# Tuning a nanobody against a bacterial DUF3870 protein

Let's begin with the surface our nanobody covers. It belongs to a bacterial DUF3870 domain-containing protein and spans helices, a short piece of strand and nearby loops, mixing charged side chains with hydrophobic ones.

Here is the target: MEYGKDTIFITGVAKPAKDDPIASIYDVFFISLIVDKNTDRIVNISCNTASNMTGDFIRSLLIDRNMAEDLGAMEGEIRSRFFGLVQKALIVSLKDAYNRYMMVKKNK

And here is the starting nanobody: QVQLVESGGGVVQPGRSLRLSCAASGSTDDIIFSGWYRQAPGKQRELVASIVIATGSTNYADSVKGRFTISRDNSKNTMYLQMNSLKPEDTAVYYCYASVLGDEVTTYDDDNDYWGQGTQVTVSS

In silico complex, binder last:
Amino acid sequence: MEYGKDTIFITGVAKPAKDDPIASIYDVFFISLIVDKNTDRIVNISCNTASNMTGDFIRSLLIDRNMAEDLGAMEGEIRSRFFGLVQKALIVSLKDAYNRYMMVKKNK
Amino acid sequence: QVQLVESGGGVVQPGRSLRLSCAASGSTDDIIFSGWYRQAPGKQRELVASIVIATGSTNYADSVKGRFTISRDNSKNTMYLQMNSLKPEDTAVYYCYASVLGDEVTTYDDDNDYWGQGTQVTVSS
Repeated sequence: MEYGKDTIFITGVAKPAKDDPIASIYDVFFISLIVDKNTDRIVNISCNTASNMTGDFIRSLLIDRNMAEDLGAMEGEIRSRFFGLVQKALIVSLKDAYNRYMMVKKNK
Repeated sequence: QVQLVESGGGVVQPGRSLRLSCAASGSTDDIIFSGWYRQAPGKQRELVASIVIATGSTNYADSVKGRFTISRDNSKNTMYLQMNSLKPEDTAVYYCYASVLGDEVTTYDDDNDYWGQGTQVTVSS
């Protein structure tokens, strides 16, 4: 797949609140988004999930959503349809990605 | 820290209207979107309506489209849900909800979401 020149790559991260200085066993959740800057549409999504099935389902909830306008709706879909162990991490990482995306948009 | 206080719930007959209010106080400048969830007895909490602060964009659950309207009074940090043509299926506890994102490290043990205590809406014949 080739991505057009108007697309950008944005990540979001969610970490455990109790940081350990030895840091050898932390479950950090990453969401990676490819977003078209002109339309704000989510073109593609990847997460560090345990299975392809989990990743495919998460993608099905978020693909083609408007990154600037649909945050509440996306969270609602996750809360109602994704009952995986990383539900909260997914929501937090998505909000983190939203913040980065909106900062990029503001600087342009 | 955000505090949310709902009001406006009650018991009404089908076909009538109610308006819910949600007053926000505290660090309200950090709110990125807010909205209304509802939870009927024995059911999961579900999103009813939301509004993105930066864009003013609104989203609605399919079950309430055309009947409910979310709005916000920026000068009062107050959000409203106008509920028209109420049906028995709308009976639930309605929760005001605000999502914040600060500058600190994003952690999933610390939920940056704030909820009101809920207001009961009962629609019965």

Every structure and every change in binding we discuss is computed, not measured. Numbering is sequential along each chain, and all mutations are in the binder. Each candidate is built on the running best and compared with it. Our starting design has no reliable placement on the target, so we cannot say what its residues touch.

## T to S at position 55, D to Y at position 109

The first candidate trims a methyl group in CDR2 and trades a CDR3 acid for an aromatic ring. The pair is predicted to weaken binding, and the binder's position stays uncertain.

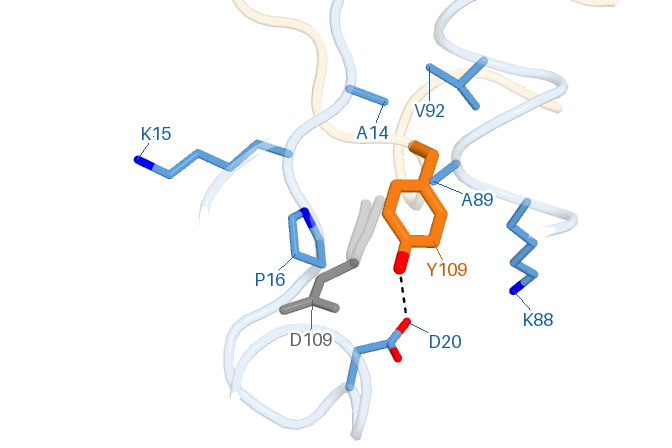
D to Y at position 109 near target K15, P16 and K88, with the old binder laid onto the new pose, the old side chain gray, the new one orange and the target's residues blue. Throughout, dashed lines are the polar contacts of just the one model drawn; the text counts only contacts that most of the models share.

## F to K at position 33, Y to R at position 108

Two aromatics, in CDR1 and CDR3, become positively charged. This is predicted to impair binding, with no dependable contacts to tell us why.

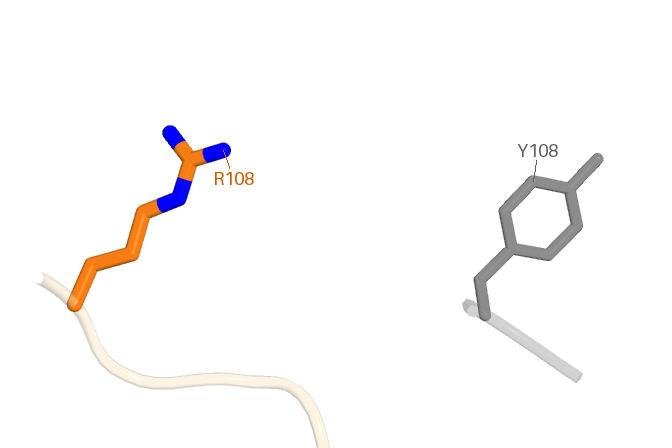
Y to R at position 108, old binder overlaid, with no target residue close enough to draw.

## S to N at position 57, Y to K at position 97

Here CDR2 gains an amide, while a ring at the base of CDR3 becomes an amine. Predicted binding weakens, and we cannot separate the mutations' effects.

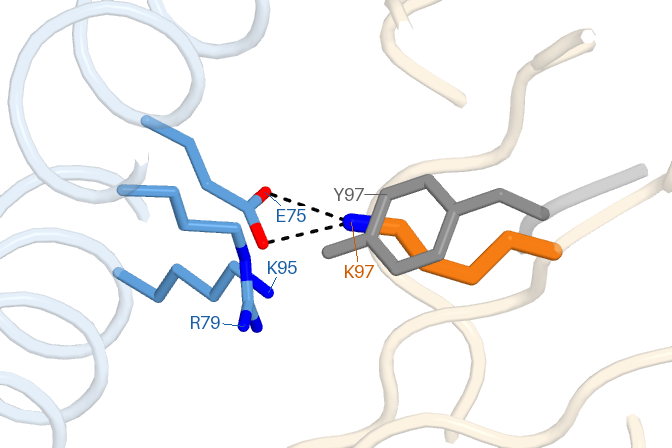
Y to K at position 97, with target E75, R79 and K95.

## S to D at position 57

Now that CDR2 serine alone becomes an acid. The mutation is predicted to weaken binding, though without a trustworthy structure the cause stays open.

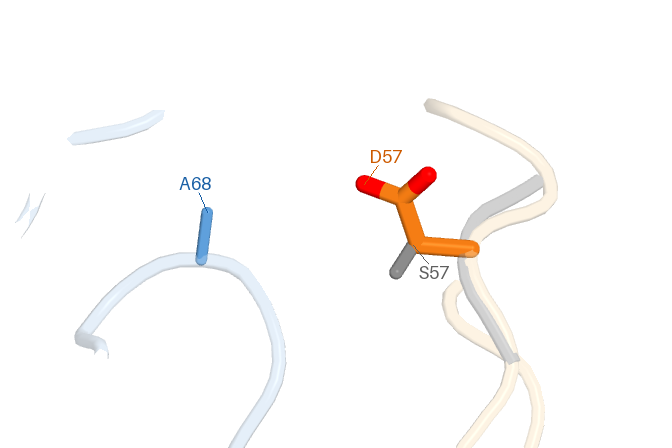
S to D at position 57 near target A68, old binder overlaid.

## S to D at position 99

We make the same exchange in CDR3, replacing a hydroxyl with a carboxylate. It is predicted to impair binding, and the binder remains unplaced.

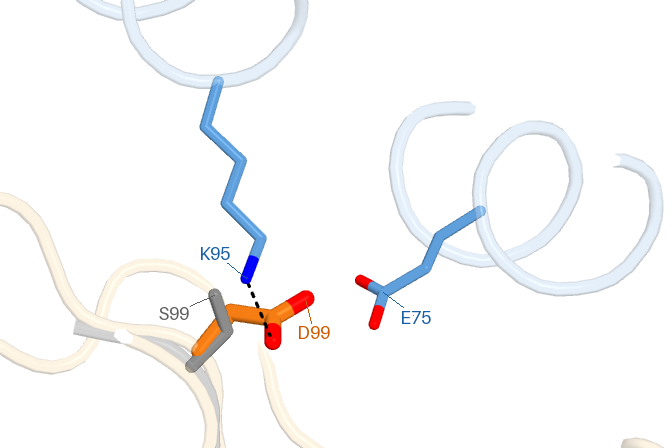
S to D at position 99, with target E75 and K95.

## S to M at position 50, D to R at position 113

This candidate adds hydrophobic bulk in CDR2 and reverses a charge in CDR3. Weaker binding is predicted, again without a settled interface.

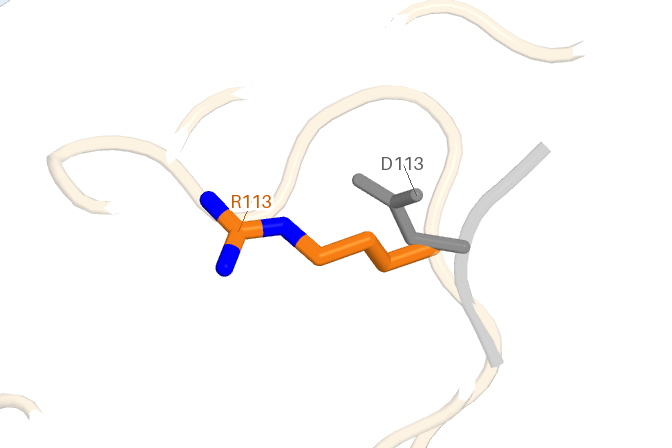
D to R at position 113, old binder overlaid, with no target residue within drawing range.

## N to M at position 59, D to W at position 111

Polar residues in CDR2 and CDR3 give way to larger, greasier ones. Together they are predicted to impair binding, for reasons we cannot trace.

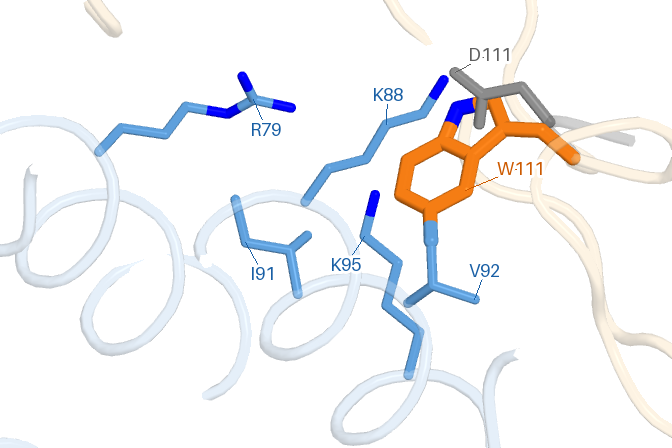
D to W at position 111, with target R79, K88 and K95.

## L to D at position 101, D to L at position 110

A leucine and an aspartate trade places within CDR3. Predicted binding is essentially unchanged, and the placement is still doubtful.

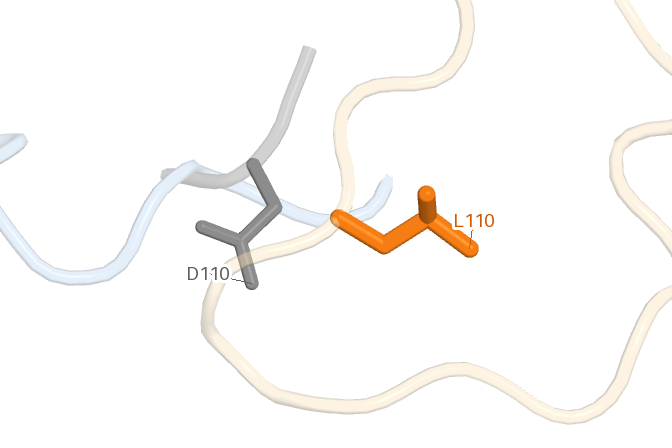
D to L at position 110, old binder overlaid, with no target residue near enough to show.

## N to L at position 59, V to N at position 105

CDR2 loses an amide and CDR3 gains one. The exchange is predicted to weaken binding and yields no credible complex.

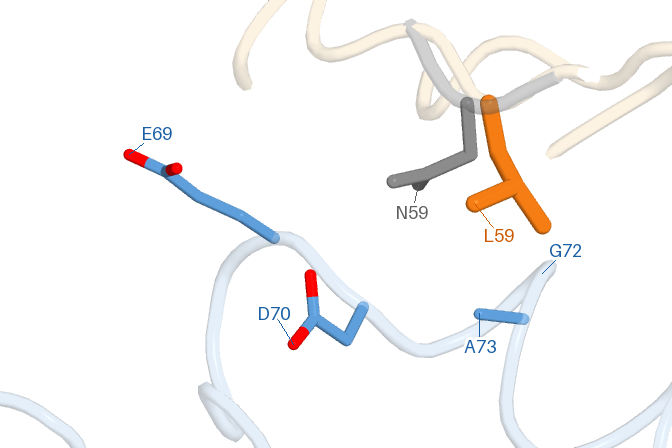
N to L at position 59, with target E69, D70 and A73.

## D to M at position 109, D to Y at position 113

Two negative charges leave CDR3. Their replacement is predicted to impair binding, with no firm contacts to interpret. Our running best is still the starting design.

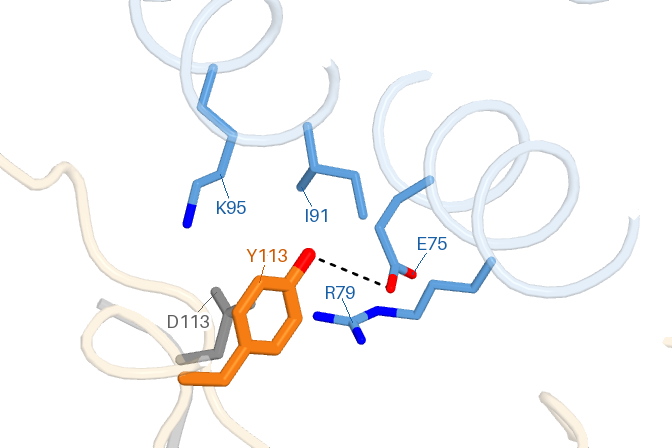
D to Y at position 113, with target E75, R79 and K95.

## Y to V at position 108

Take the CDR3 tyrosine, whose partners are unknown, and shrink it to a branched hydrocarbon. This is predicted to strengthen binding greatly, and the candidate becomes the running best.

Now we have an interface to read. V108 forms a backbone-to-backbone hydrogen bond with the target's K15 and rests against its P16, K88 and A89. Perhaps removing the rigid ring at this point lets CDR3 lie close enough to pair backbones.

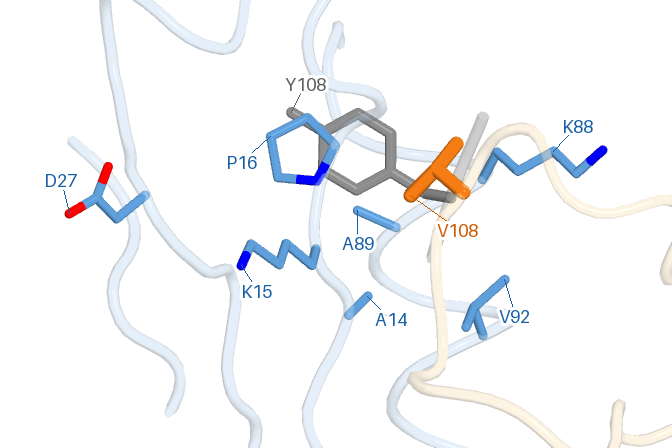
Y to V at position 108, with target K15, P16, K88 and A89.

## Y to F at position 97, T to I at position 107

In the running best, Y97 lies against the target's E75 and hydrogen-bonds to both E75 and R79. T107 only grazes the target's K15, P16 and A17. Both mutations remove a hydroxyl.

Binding is predicted to weaken sharply, and the reliable placement disappears. Phenylalanine cannot make tyrosine's side-chain hydrogen bonds, which is a plausible cause, but isoleucine may contribute too.

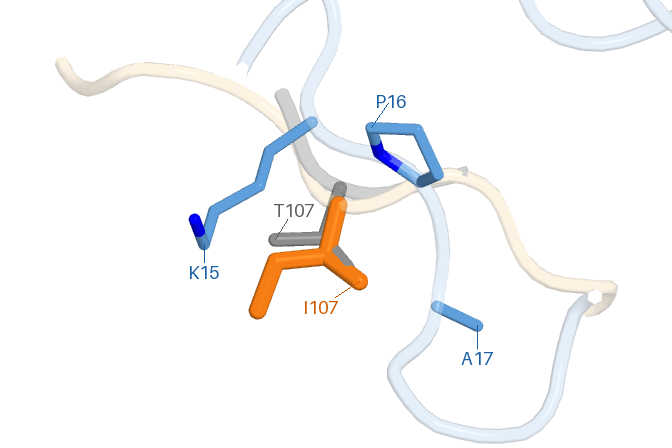
T to I at position 107, with target K15, P16 and A17.

## Y to W at position 97, S to R at position 99

Again we start from Y97, bonded to the target's E75 and R79. Nearby, S99 hydrogen-bonds to the target's E75 and K95. Enlarging both is predicted to impair binding severely, and the binder can no longer be placed with confidence.

This charged patch may need precisely positioned hydroxyls. That would fit the earlier lysine at 97 and aspartate at 99, although no candidate changes Y97 alone.

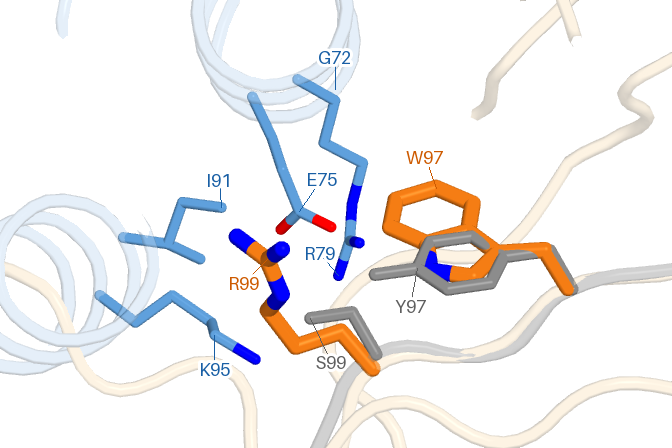
Y to W at position 97 and S to R at position 99, laid onto the earlier pose, with target E75, R79 and K95.

## A to R at position 54, V to R at position 108

A54, in CDR2, just brushes the target's Y98 and M102. V108 holds the backbone bond to the target's K15 and contacts P16, K88 and A89. The two arginines are predicted to improve binding, and both carry forward.

R54 leans on the target's M102, and R108 on its A17. Notice how CDR3 shifts: V105 and T107 now bond to the K15 backbone, while T106 lets go. V105 also reaches the target's D96, though binder I32 loses target L71 and binder L101 loses target N99.

The gain may come from this reseating or from the longer reach at 54, and we cannot credit either mutation alone. Arginine at 108 appeared in a weaker candidate earlier, but alongside lysine at 33.

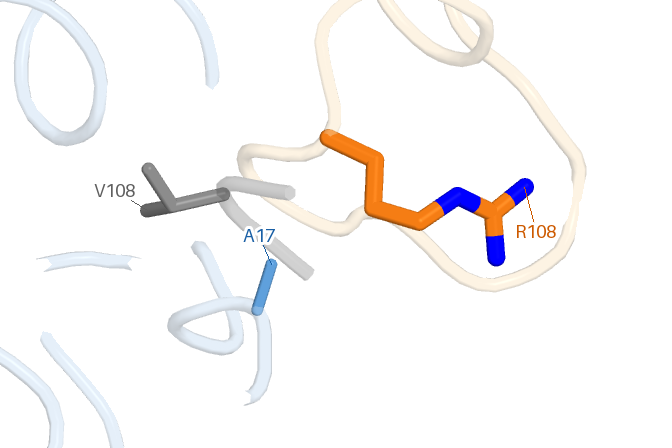
V to R at position 108 beside target A17, old binder overlaid.

## S to A at position 57, T to Y at position 107

S57 touches the target's E69. T107 now sits against the target's P16, K88 and A89, hydrogen-bonding to D20 and to the backbones of K15 and A17. This candidate is predicted to strengthen binding and becomes the running best.

A57 keeps the E69 contact. Y107 pairs backbones with K15 and A17 and spreads across the target's A14, P16, I22, K88, A89 and V92. Its ring probably fills this largely nonpolar hollow better than threonine, though alanine may help too. Binder R108 gains a salt bridge to target D19, while binder D109 loses its bridge to K88 and N112 its backbone bond to K95.

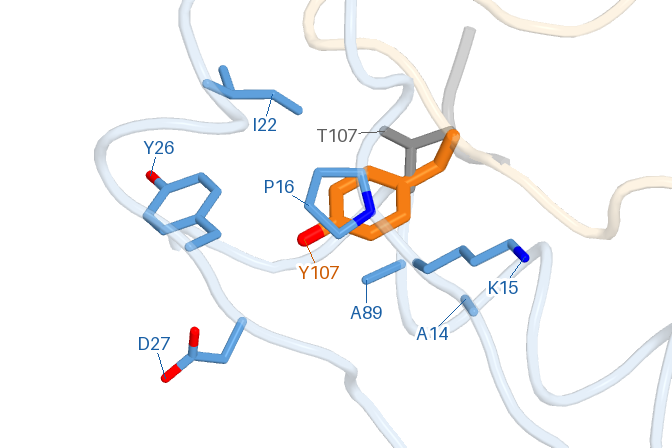
T to Y at position 107, with target A14, K15, P16, I22 and A89.

## D to Y at position 109

D109 touches the target's I22 and makes a backbone hydrogen bond to its D20. Tyrosine here, this time on its own, is predicted to weaken binding drastically, so we keep aspartate.

Y109 contacts the target's P16, D20, K88, A89 and V92, largely the site Y107 held. Y107 picks up target D96, and binder L47 and L101 gain contacts. But binder Q44 loses target S80, and N59 loses its bond to the backbone of target A73.

A larger, uncharged side chain here may unseat the loop and tilt the binder. The earlier paired tyrosine and methionine mutations at 109 are consistent with that reading.

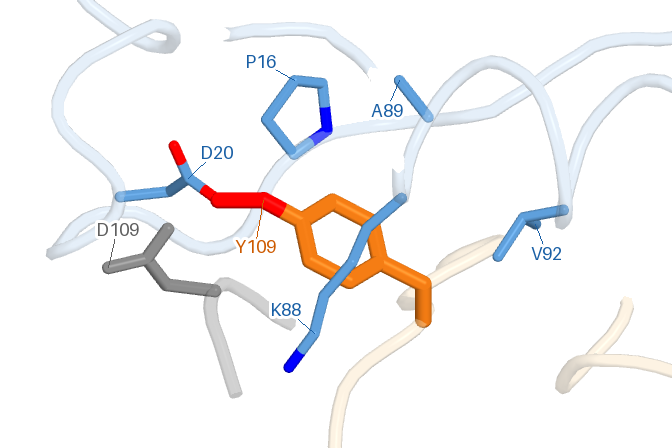
D to Y at position 109, old binder overlaid, with target P16, D20, K88, A89 and V92.

## The resulting design

The overall best carries R54, A57, Y107 and R108. It has a confidently modelled interface and is predicted to bind far better than the start.

Its sequence is: QVQLVESGGGVVQPGRSLRLSCAASGSTDDIIFSGWYRQAPGKQRELVASIVIRTGATNYADSVKGRFTISRDNSKNTMYLQMNSLKPEDTAVYYCYASVLGDEVTYRDDDNDYWGQGTQVTVSS

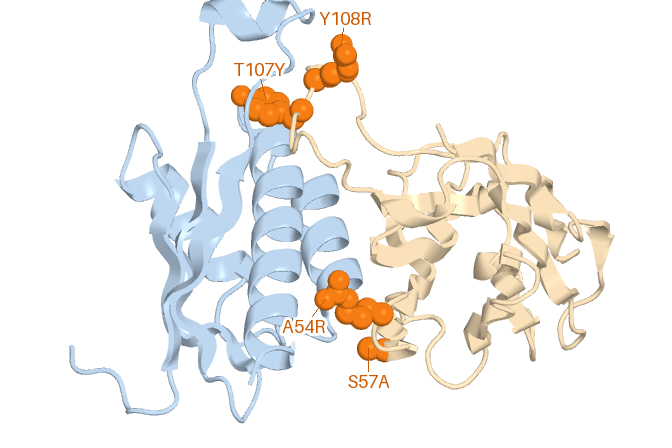
The final complex, target pale blue and binder pale orange, with side chains that differ from the start as orange spheres.

## What this target wants

The predictions favor a CDR3 that pairs backbones with the target's K15 and A17 through binder positions 105 and 107. They favor an aromatic at 107, in the hollow by the target's P16, A89 and V92. Beside it, valine or arginine suits 108, with arginine reaching target D19, and aspartate suits 109.

At the target's E75, R79 and K95, the models favor hydroxyls on binder Y97 and S99, supported by salt bridges from the acids at 111 and 113. Around the rim, binder F33 covers target L71 and G72, N59 hydrogen-bonds to D70 and A73, and R54 meets M102. Position 57, next to target E69, appears to prefer a small, neutral residue.

The predictions argue against disturbing those hydroxyls, adding acid at 57, or placing a ring at 108 or 109. For this target, an aromatic's predicted value depends on exactly where along the loop it sits.